# Designing an antibody Fv against an NTF2 domain-containing protein

Target, an NTF2 domain-containing protein from seed plants (residues unprefixed): MDPDTVAKAFVEHYYNMFDSNRAGLANLYQDASMLTFEGQKTQGSQNIVAKLTALPFHQCKHHITTVDCQPSGPAGGMLVFVSGNLQLAGEQHALKFSQMFHLMPTPQGSYYVYNDIFRLNYA

Starting Fv (heavy chain H: and light chain L:, each numbered sequentially): VH: QVQLQQSGADLVRPGASVKLSCTASGFLLFLDAIHWVKQRPEQGLEWIGRITPFADTEKYAPKFQDKATLTADTSSNTAYLQLSSLTSEDTAVYYCGRFLQNSSWGQGTTLTVSS VL: DIVMTQSQKLMSTSVGDRVSITCKASQIVDDYLAWYQQKPGQSPKPLIYLASKRYTGVPDRFTGSGSGTDFTLTINNVQSDDLADYFCLQERTTPVTFGAGTKLELK

The two are predicted to dock like this:
């Protein structure tokens, strides 16, 4: 398995879905998943998608600058660190952001987002 | 909306090969594990195998190791089950699907092998 | 391979009744036990995962219980729409294995 190939595919899929059909992100989270968005913790796929859908990002575009990936230990997890710019419709300046995904395997070999941490970078 | 759309019913001769398809929408097949299951009326459900495209690996039940070949085309978001050297024992409904929390199943493909 | 045994092949019931369908695994599967419903001519429909958690859209009259090797699906207040085959499966390890099913019919 090539972690960098998986991480790049995941990141492309995640932000395309976020920007076009945010409710579809439910497929990437499970009951055990946790999101911390600007310090606010939310647990469970339904609650996480409700939080993301409620964000004031009605029309947005993520432009990815960097993607880093490494194994998260012997259990087959992957840490994926993303940095980039978030362009909101009607705003002149993009917002810089960082996001960390901790992907974990299921017993049947698929991956899901176990942990998710999002931060806007204010300089 | 998650959906797995399978190819239509097929009638084939003994000894031939067939390739059944399963196209995913609402999720990216490359990042998931796609399973195949055989169902016959009096014999219930049998797991054939799974494919994990991102890991480029396949796993098969021993009974199907020499019968089935699993492949995927990530550009078309489609998984395939190829069955070789067909016999009447291969007459069944074949499902593709996912297990665990994201369980979803295709509508099934009926394969009939007759002389 | 882990053998999944459903001892009841056929159960007859009436609307409003409470029905319990059992499933036994030949080895410990922790809580990786699922219950599926299947009606004639249809693909299996997921009901329960992780022994007791309902999939989205499944009515709360369906409850799963048990752990390890002994599991139960309980249907409270049976409806006519619940006429189907019900089977368990373990998804802890491969090969994924299925019970032979329990057919629920209305009398």
């Amino acid at each position: 398995m090539d972690p960098d190939t998986v991480a790049k595919a995941f990141v492309e899929h995640y932000y395309n879905m976020f920007d076009s059909n945010r409710a579809g992100l439910a497929n990437l989270y499970q009951d055990a998943s946790m999101l911390t968005f600007e310090g606010q913790k939310t647990q469970g796929s339904q609650n996480i998608v409700a939080k993301l859908t409620a964000l004031p990002f009605h029309q947005c575009k993520h432009h990815i600058t960097t993607v880093d990936c490494q194994p998260s230990g012997p259990a087959g997890g992957m840490l994926v660190f993303v940095s980039g710019n978030l362009q909101l419709a009607g705003e002149q300046h993009a917002l810089k952001f960082s996001q960390m995904f901790h992907l974990m395997p299921t017993p049947q070999g698929s991956y899901y987002v176990y942990n998710d941490i999002f931060r806007l970078n204010y300089a | 909306q998650v959906q797995l759309q399978q190819s239509g019913a097929d009638l084939v001769r003994p000894g031939a090969s067939v390739k059944l398809s399963c196209t995913a929408s609402g999720f990216l097949l490359f990042l998931d594990a796609i399973h195949w299951v055989k169902q016959r009326p009096e014999q219930g459900l049998e797991w054939i195998g799974r494919i994990t495209p991102f890991a480029d690996t396949e796993k098969y039940a021993p009974k199907f190791q020499d019968k089935a070949t699993l492949t995927a085309d990530t550009s078309s978001n489609t998984a395939y089950l190829q069955l070789s050297s067909l016999t009447s024992e291969d007459t069944a409904v074949y499902y593709c699907g996912r297990f665990l929390q994201n369980s979803s199943w295709g509508q099934g493909t009926t394969l009939t092998v007759s002389s | 391979d882990i053998v999944m045994t459903q001892s009841q092949k056929l159960m007859s019931t009436s609307v409003g009744d409470r029905v319990s369908i059992t499933c036994k695994a030949s080895q410990i599967v922790d809580d990786y036990l699922a219950w599926y419903q299947q009606k004639p001519g249809q693909s299996p429909k997921p009901l329960i995962y992780l022994a007791s958690k309902r999939y989205t859209g499944v009515p709360d009259r369906f409850t799963g219980s048990g752990s390890g090797t002994d599991f139960t699906l309980t249907i409270n207040n049976v409806q006519s729409d619940d006429l189907a085959d019900y089977f368990c499966l373990q998804e802890r390890t491969t090969p994924v294995t299925f019970g032979a099913g329990t057919k629920l019919e209305l009398k």

All structures and outcomes here come from computation, and none has been measured.

1. Does H:T52→Q in CDR-H2 do anything to binding, compared with the template (the best design so far, initially the starting Fv)? Prediction: not really, it is neutral. Threonine rests against G109 in a target strand, whereas glutamine hydrogen-bonds to that residue's backbone. H:R50 meanwhile loses its packing against Q108, so gains and losses may cancel. The template stays.

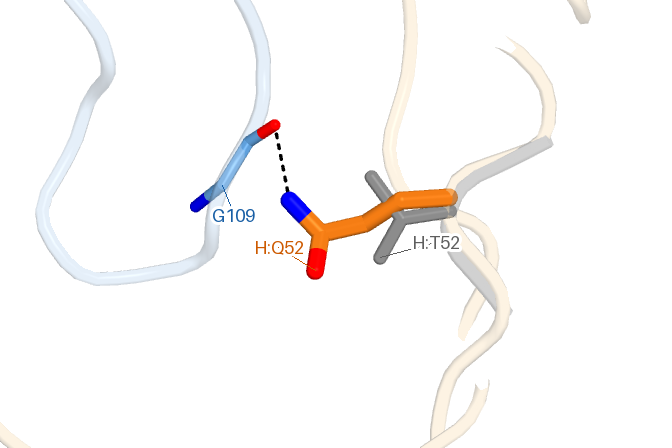
H:T52→Q beside G109, with the old side chain gray, the new one orange and target residues blue. Throughout, dashed lines are the polar contacts of just the one model drawn; the discussion ignores those that don't recur across predictions.

2. Does H:F30→G + H:L31→V + H:H35→N, all in CDR-H1, help, hurt or make no difference? Prediction: it hurts. In the template, H:F30 and H:L31 cover A9, F10 and H13 on a target helix, and H:H35 meets Q108. The mutant cannot be placed reliably. Smaller side chains plausibly leave the helix underpacked, though no single replacement can be blamed.

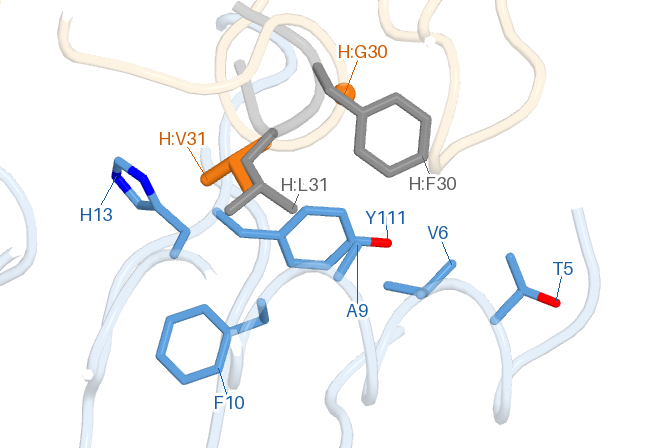
H:L31→V and H:F30→G with target T5, V6, A9, F10, H13 and Y111.

3. Were the binder to carry L:V96→N in CDR-L3, how would it fare? Prediction: likely worse than the template. Valine only grazes Q108, and the mutant yields no dependable complex, so contacts explain little. A polar amide may disturb a position that typically lies where the heavy and light chains meet.

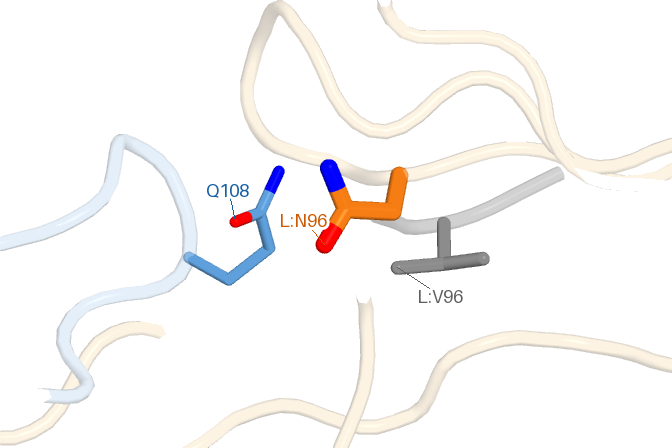
L:V96→N near target Q108.

4. Does H:Q101→M in CDR-H3 change binding? Prediction: yes, it weakens it. Glutamine lies against Q30 and hydrogen-bonds to the backbone of D31 in a target loop. With methionine, the binding mode becomes uncertain. It has similar length but no amide, which suggests that this spot needs a polar partner.

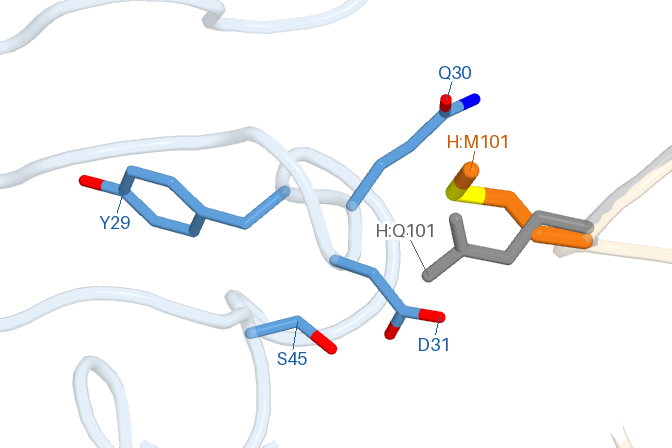
H:Q101→M laid onto the template's pose, with target Y29, Q30, D31 and S45.

5. How does the framework replacement L:Y49→K rate? Prediction: it hurts. Tyrosine hydrogen-bonds to D31, which also forms a salt bridge with L:K53. A second lysine might seem to suit that acid, but no convincing complex emerges. The rigid ring may position a donor better than a flexible chain can.

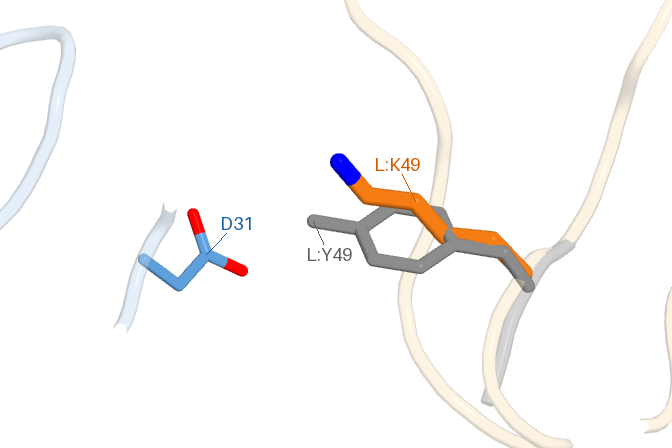
L:Y49→K laid onto the template's pose, with target D31.

6. How would a binder with H:F30→Y + L:Y32→D, in CDR-H1 and CDR-L1, compare? Prediction: likely worse than the template. The original rings sit against A9 and P107, both nonpolar, and the mutant's placement is unresolved. Either the added hydroxyl or the exchange of a ring for a charge could be responsible.

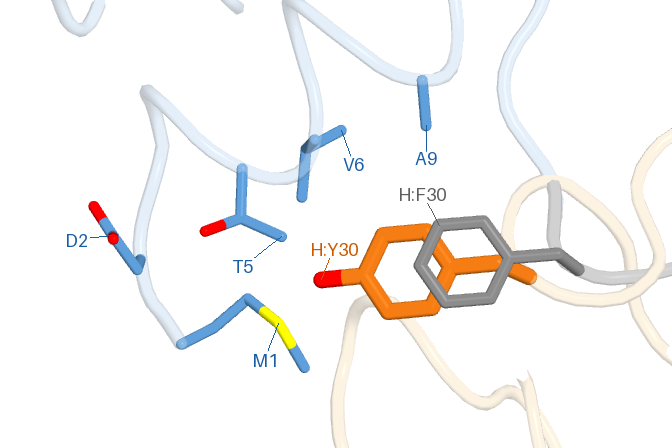
H:F30→Y with target M1, D2, T5, V6 and A9.

7. Does H:L100→W + L:K53→H + L:T94→Y, in CDR-H3, CDR-L2 and CDR-L3, affect binding? Prediction: yes, it weakens it. In the template, H:L100 contacts T106 and Q108, L:K53 pairs with D31, and L:T94 brushes Q108. The mutant has no trustworthy fit. Two large rings may crowd the Q108 loop, and mostly uncharged histidine is a poor salt-bridge partner, but these effects cannot be separated.

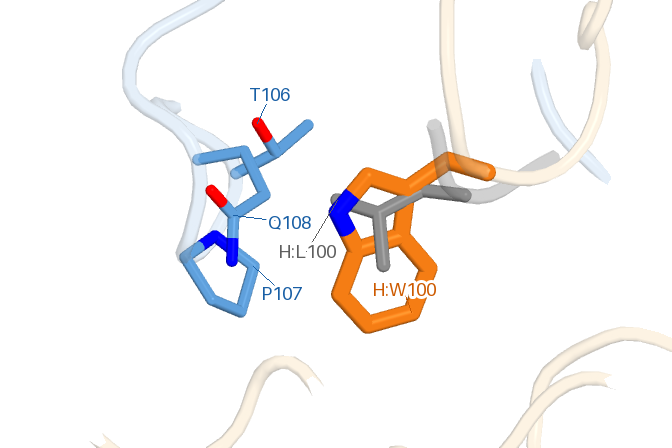
H:L100→W laid onto the template's pose, with target T106, P107 and Q108.

8. Is H:F54→V + L:D30→G, in CDR-H2 and CDR-L1, helpful, harmful or neutral? Prediction: it helps. Phenylalanine touches M1, G109 and Y111, while valine keeps Y111 and meets V6 instead of the other two. H:D32 gains contact with S110, and H:L100 with P107. A compact side chain may fit better between helix and strand. Neither residue at L:30 touches the target steadily, though an indirect contribution is possible. This mutant becomes the template.

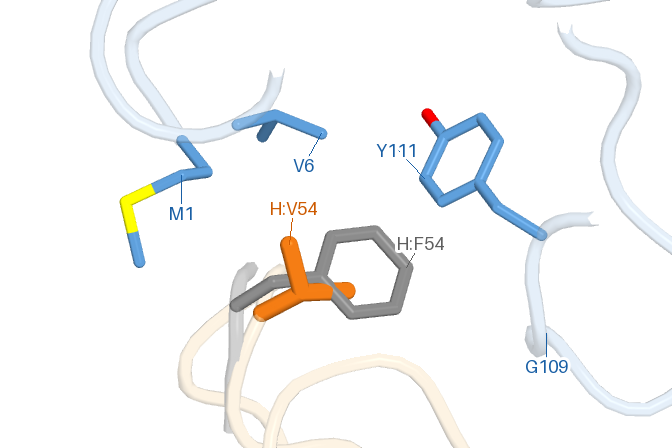
H:F54→V with target M1, V6, G109 and Y111.

9. With H:A33→F in CDR-H1, how would the binder fare? Prediction: likely far worse than the template. Alanine lightly touches Q108 and S110, and the mutant cannot be positioned with any certainty. The target probably passes too close here to leave room for a phenyl ring.

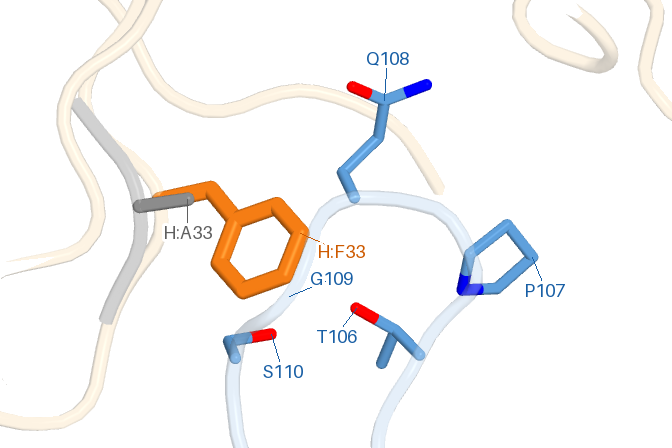
H:A33→F laid onto the template's pose, with target T106, P107, Q108, G109 and S110.

10. Does H:L28→V in CDR-H1 alter binding? Prediction: not really. Both side chains lean on H13, so the shorter one appears sufficient. Elsewhere, hydrogen bonds to the Q108–S110 stretch are rearranged without net benefit. The template keeps leucine.

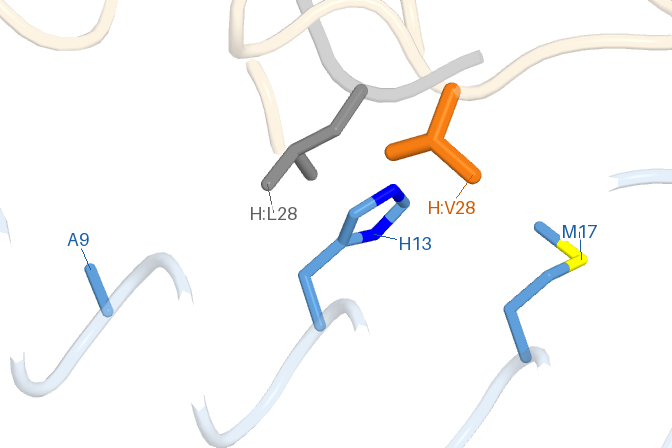
H:L28→V with target A9, H13 and M17.

11. What is the verdict on L:Y32→H + L:T93→E, in CDR-L1 and CDR-L3? Prediction: it hurts. Tyrosine rests on P107 and threonine skims Q108, but neither new residue keeps a lasting contact. New hydrogen bonds from H:D32 to S110 and H:Q101 to D31 do not compensate. Both mutants that remove L:Y32 fare worse, hinting that its ring matters, although each carries a second replacement.

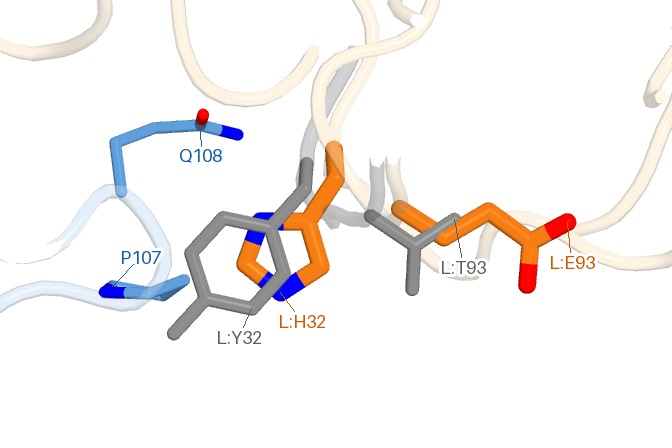
L:Y32→H and L:T93→E with target P107 and Q108.

12. How would H:D32→Q in CDR-H1, together with L:E91→D + L:R92→L in CDR-L3, perform? Prediction: likely better than the template. H:D32 lies against S110, whereas the longer glutamine hydrogen-bonds to the backbone of Y111. L:D91 keeps the backbone hydrogen bond to Q108 and adds packing there, while L:92 remains peripheral. H:L31 shifts from F10 to Y111, H:L28 picks up F10, and the H:A33 backbone bonds to S110, although H:H35 and H:R50 loosen their hold on Q108. A closer fit along the strand may explain the gain. All three replacements enter the template and share the credit.

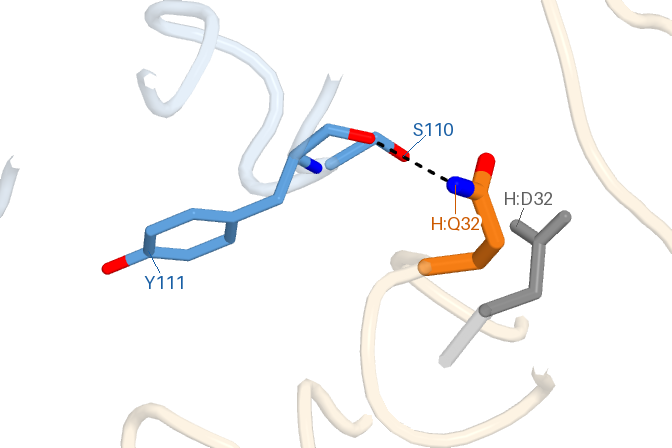
H:D32→Q with target S110 and Y111.

13. Does H:L31→R + H:R50→Y, in CDR-H1 and CDR-H2, make a difference to binding? Prediction: yes, it weakens it greatly. H:L31 nestles against Y111 and pairs with it backbone to backbone, while H:R50 lies along Q108 and hydrogen-bonds to its backbone. The mutant gives no credible complex. Putting a charge in a nonpolar patch and removing arginine's donors could each be costly.

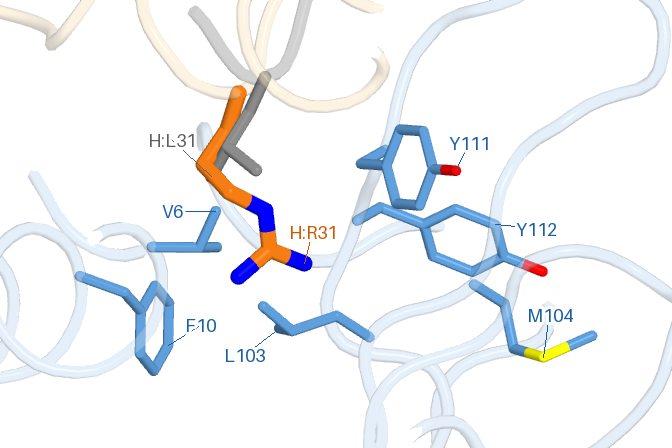
H:L31→R laid onto the template's pose, with target V6, F10, L103, M104, Y111 and Y112.

14. Does H:Q32→N + H:T52→N, in CDR-H1 and CDR-H2, help or hurt, if either? Prediction: it hurts badly. The shorter H:N32 loses the bond to the Y111 backbone and only brushes G109 and S110. H:N52 keeps threonine's bond to G109 but gives up its contact with Y111. Both thus withdraw from Y111, and H:Q101 leaves Q30. Other contacts form, however, so the size of the drop is only partly explained.

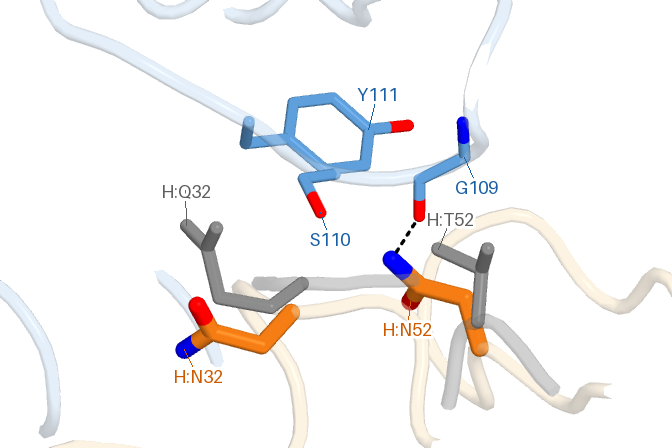
H:T52→N and H:Q32→N with target G109, S110 and Y111.

15. Were the binder to carry H:L100→G in CDR-H3, where would it stand? Prediction: likely better than the template. Leucine presses against Q108, which glycine hardly reaches. H:H35 and H:R50 gain hydrogen bonds to the backbones of Q108 and P107, respectively, and H:L31 takes F10 back from H:L28. Removing bulk may let the target loop settle in, consistent with the poorer tryptophan-containing mutant. L:Y32 loses contact with Q108, and H:Q32 loses its bond to Y111, so that bond appears dispensable. Glycine joins the template.

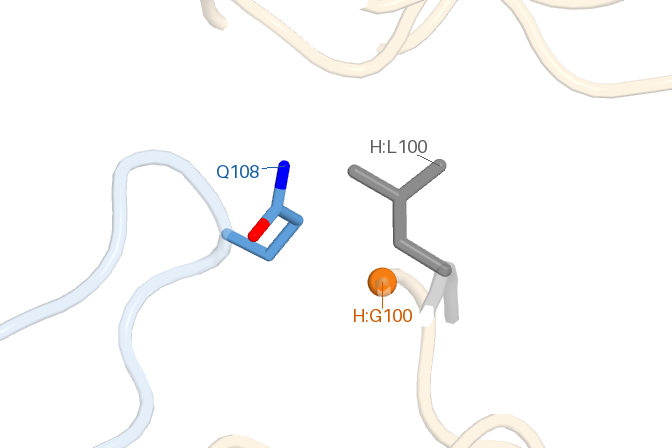
H:L100→G beside target Q108.

16. Does L:L92→M in CDR-L3 do anything to binding? Prediction: not really, it is neutral. Both residues make only glancing contact with P107, so exchanging one nonpolar side chain for another probably matters little here. The template stays.

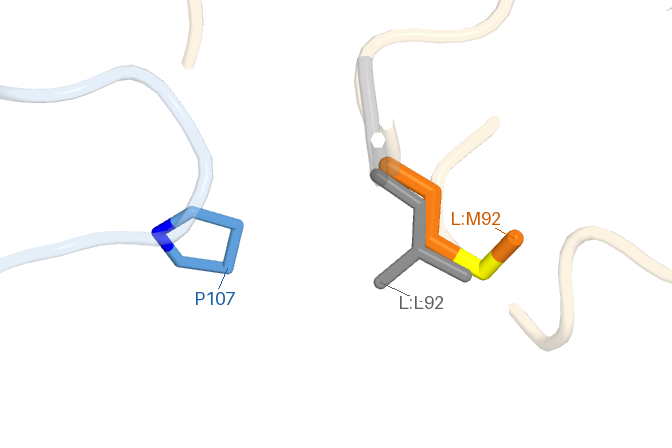
L:L92→M near target P107.

The best design overall is mutant 15, carrying H:D32→Q + H:F54→V + H:L100→G + L:D30→G + L:E91→D + L:R92→L. It is predicted to bind far better than the starting Fv, with moderate confidence in the modelled interface.

Final sequence: VH: QVQLQQSGADLVRPGASVKLSCTASGFLLFLQAIHWVKQRPEQGLEWIGRITPVADTEKYAPKFQDKATLTADTSSNTAYLQLSSLTSEDTAVYYCGRFGQNSSWGQGTTLTVSS VL: DIVMTQSQKLMSTSVGDRVSITCKASQIVGDYLAWYQQKPGQSPKPLIYLASKRYTGVPDRFTGSGSGTDFTLTINNVQSDDLADYFCLQDLTTPVTFGAGTKLELK

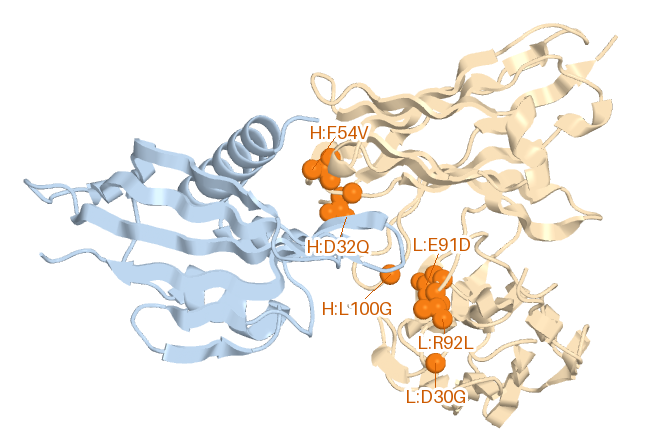
The final complex, with the target pale blue, the binder pale orange and side chains that differ from the start as orange spheres.

What does this target want from a binder? On the patch formed by V6, A9, F10, H13 and Y111, the predictions favor nonpolar side chains: leucine or valine at H:28, phenylalanine at H:30, leucine at H:31 and a compact valine at H:54.

Around P107–S110, they favor room and hydrogen bonds, many of them to the target's backbone. H:A33 and H:G100 keep bulk out of the way, H:H35, H:R50, H:T52 and L:D91 supply bonds, and L:Y32 covers P107. At H:32, glutamine features in the better designs, though it is never tested alone.

Around N27, Q30 and D31, they favor polar partners. H:Q101, L:Y49 and the positive L:K53 all engage D31, while H:R98 and H:N102, neither of them varied, bond to N27.

The clearest replacements to avoid, each predicted to weaken binding on its own, are phenylalanine at H:33, methionine at H:101, lysine at L:49 and asparagine at L:96. Mutants with several replacements also argue, less directly, against shrinking or charging the nonpolar CDR-H1 contacts, removing H:R50 or L:Y32, placing asparagines at both H:32 and H:52, and adding large rings beside Q108.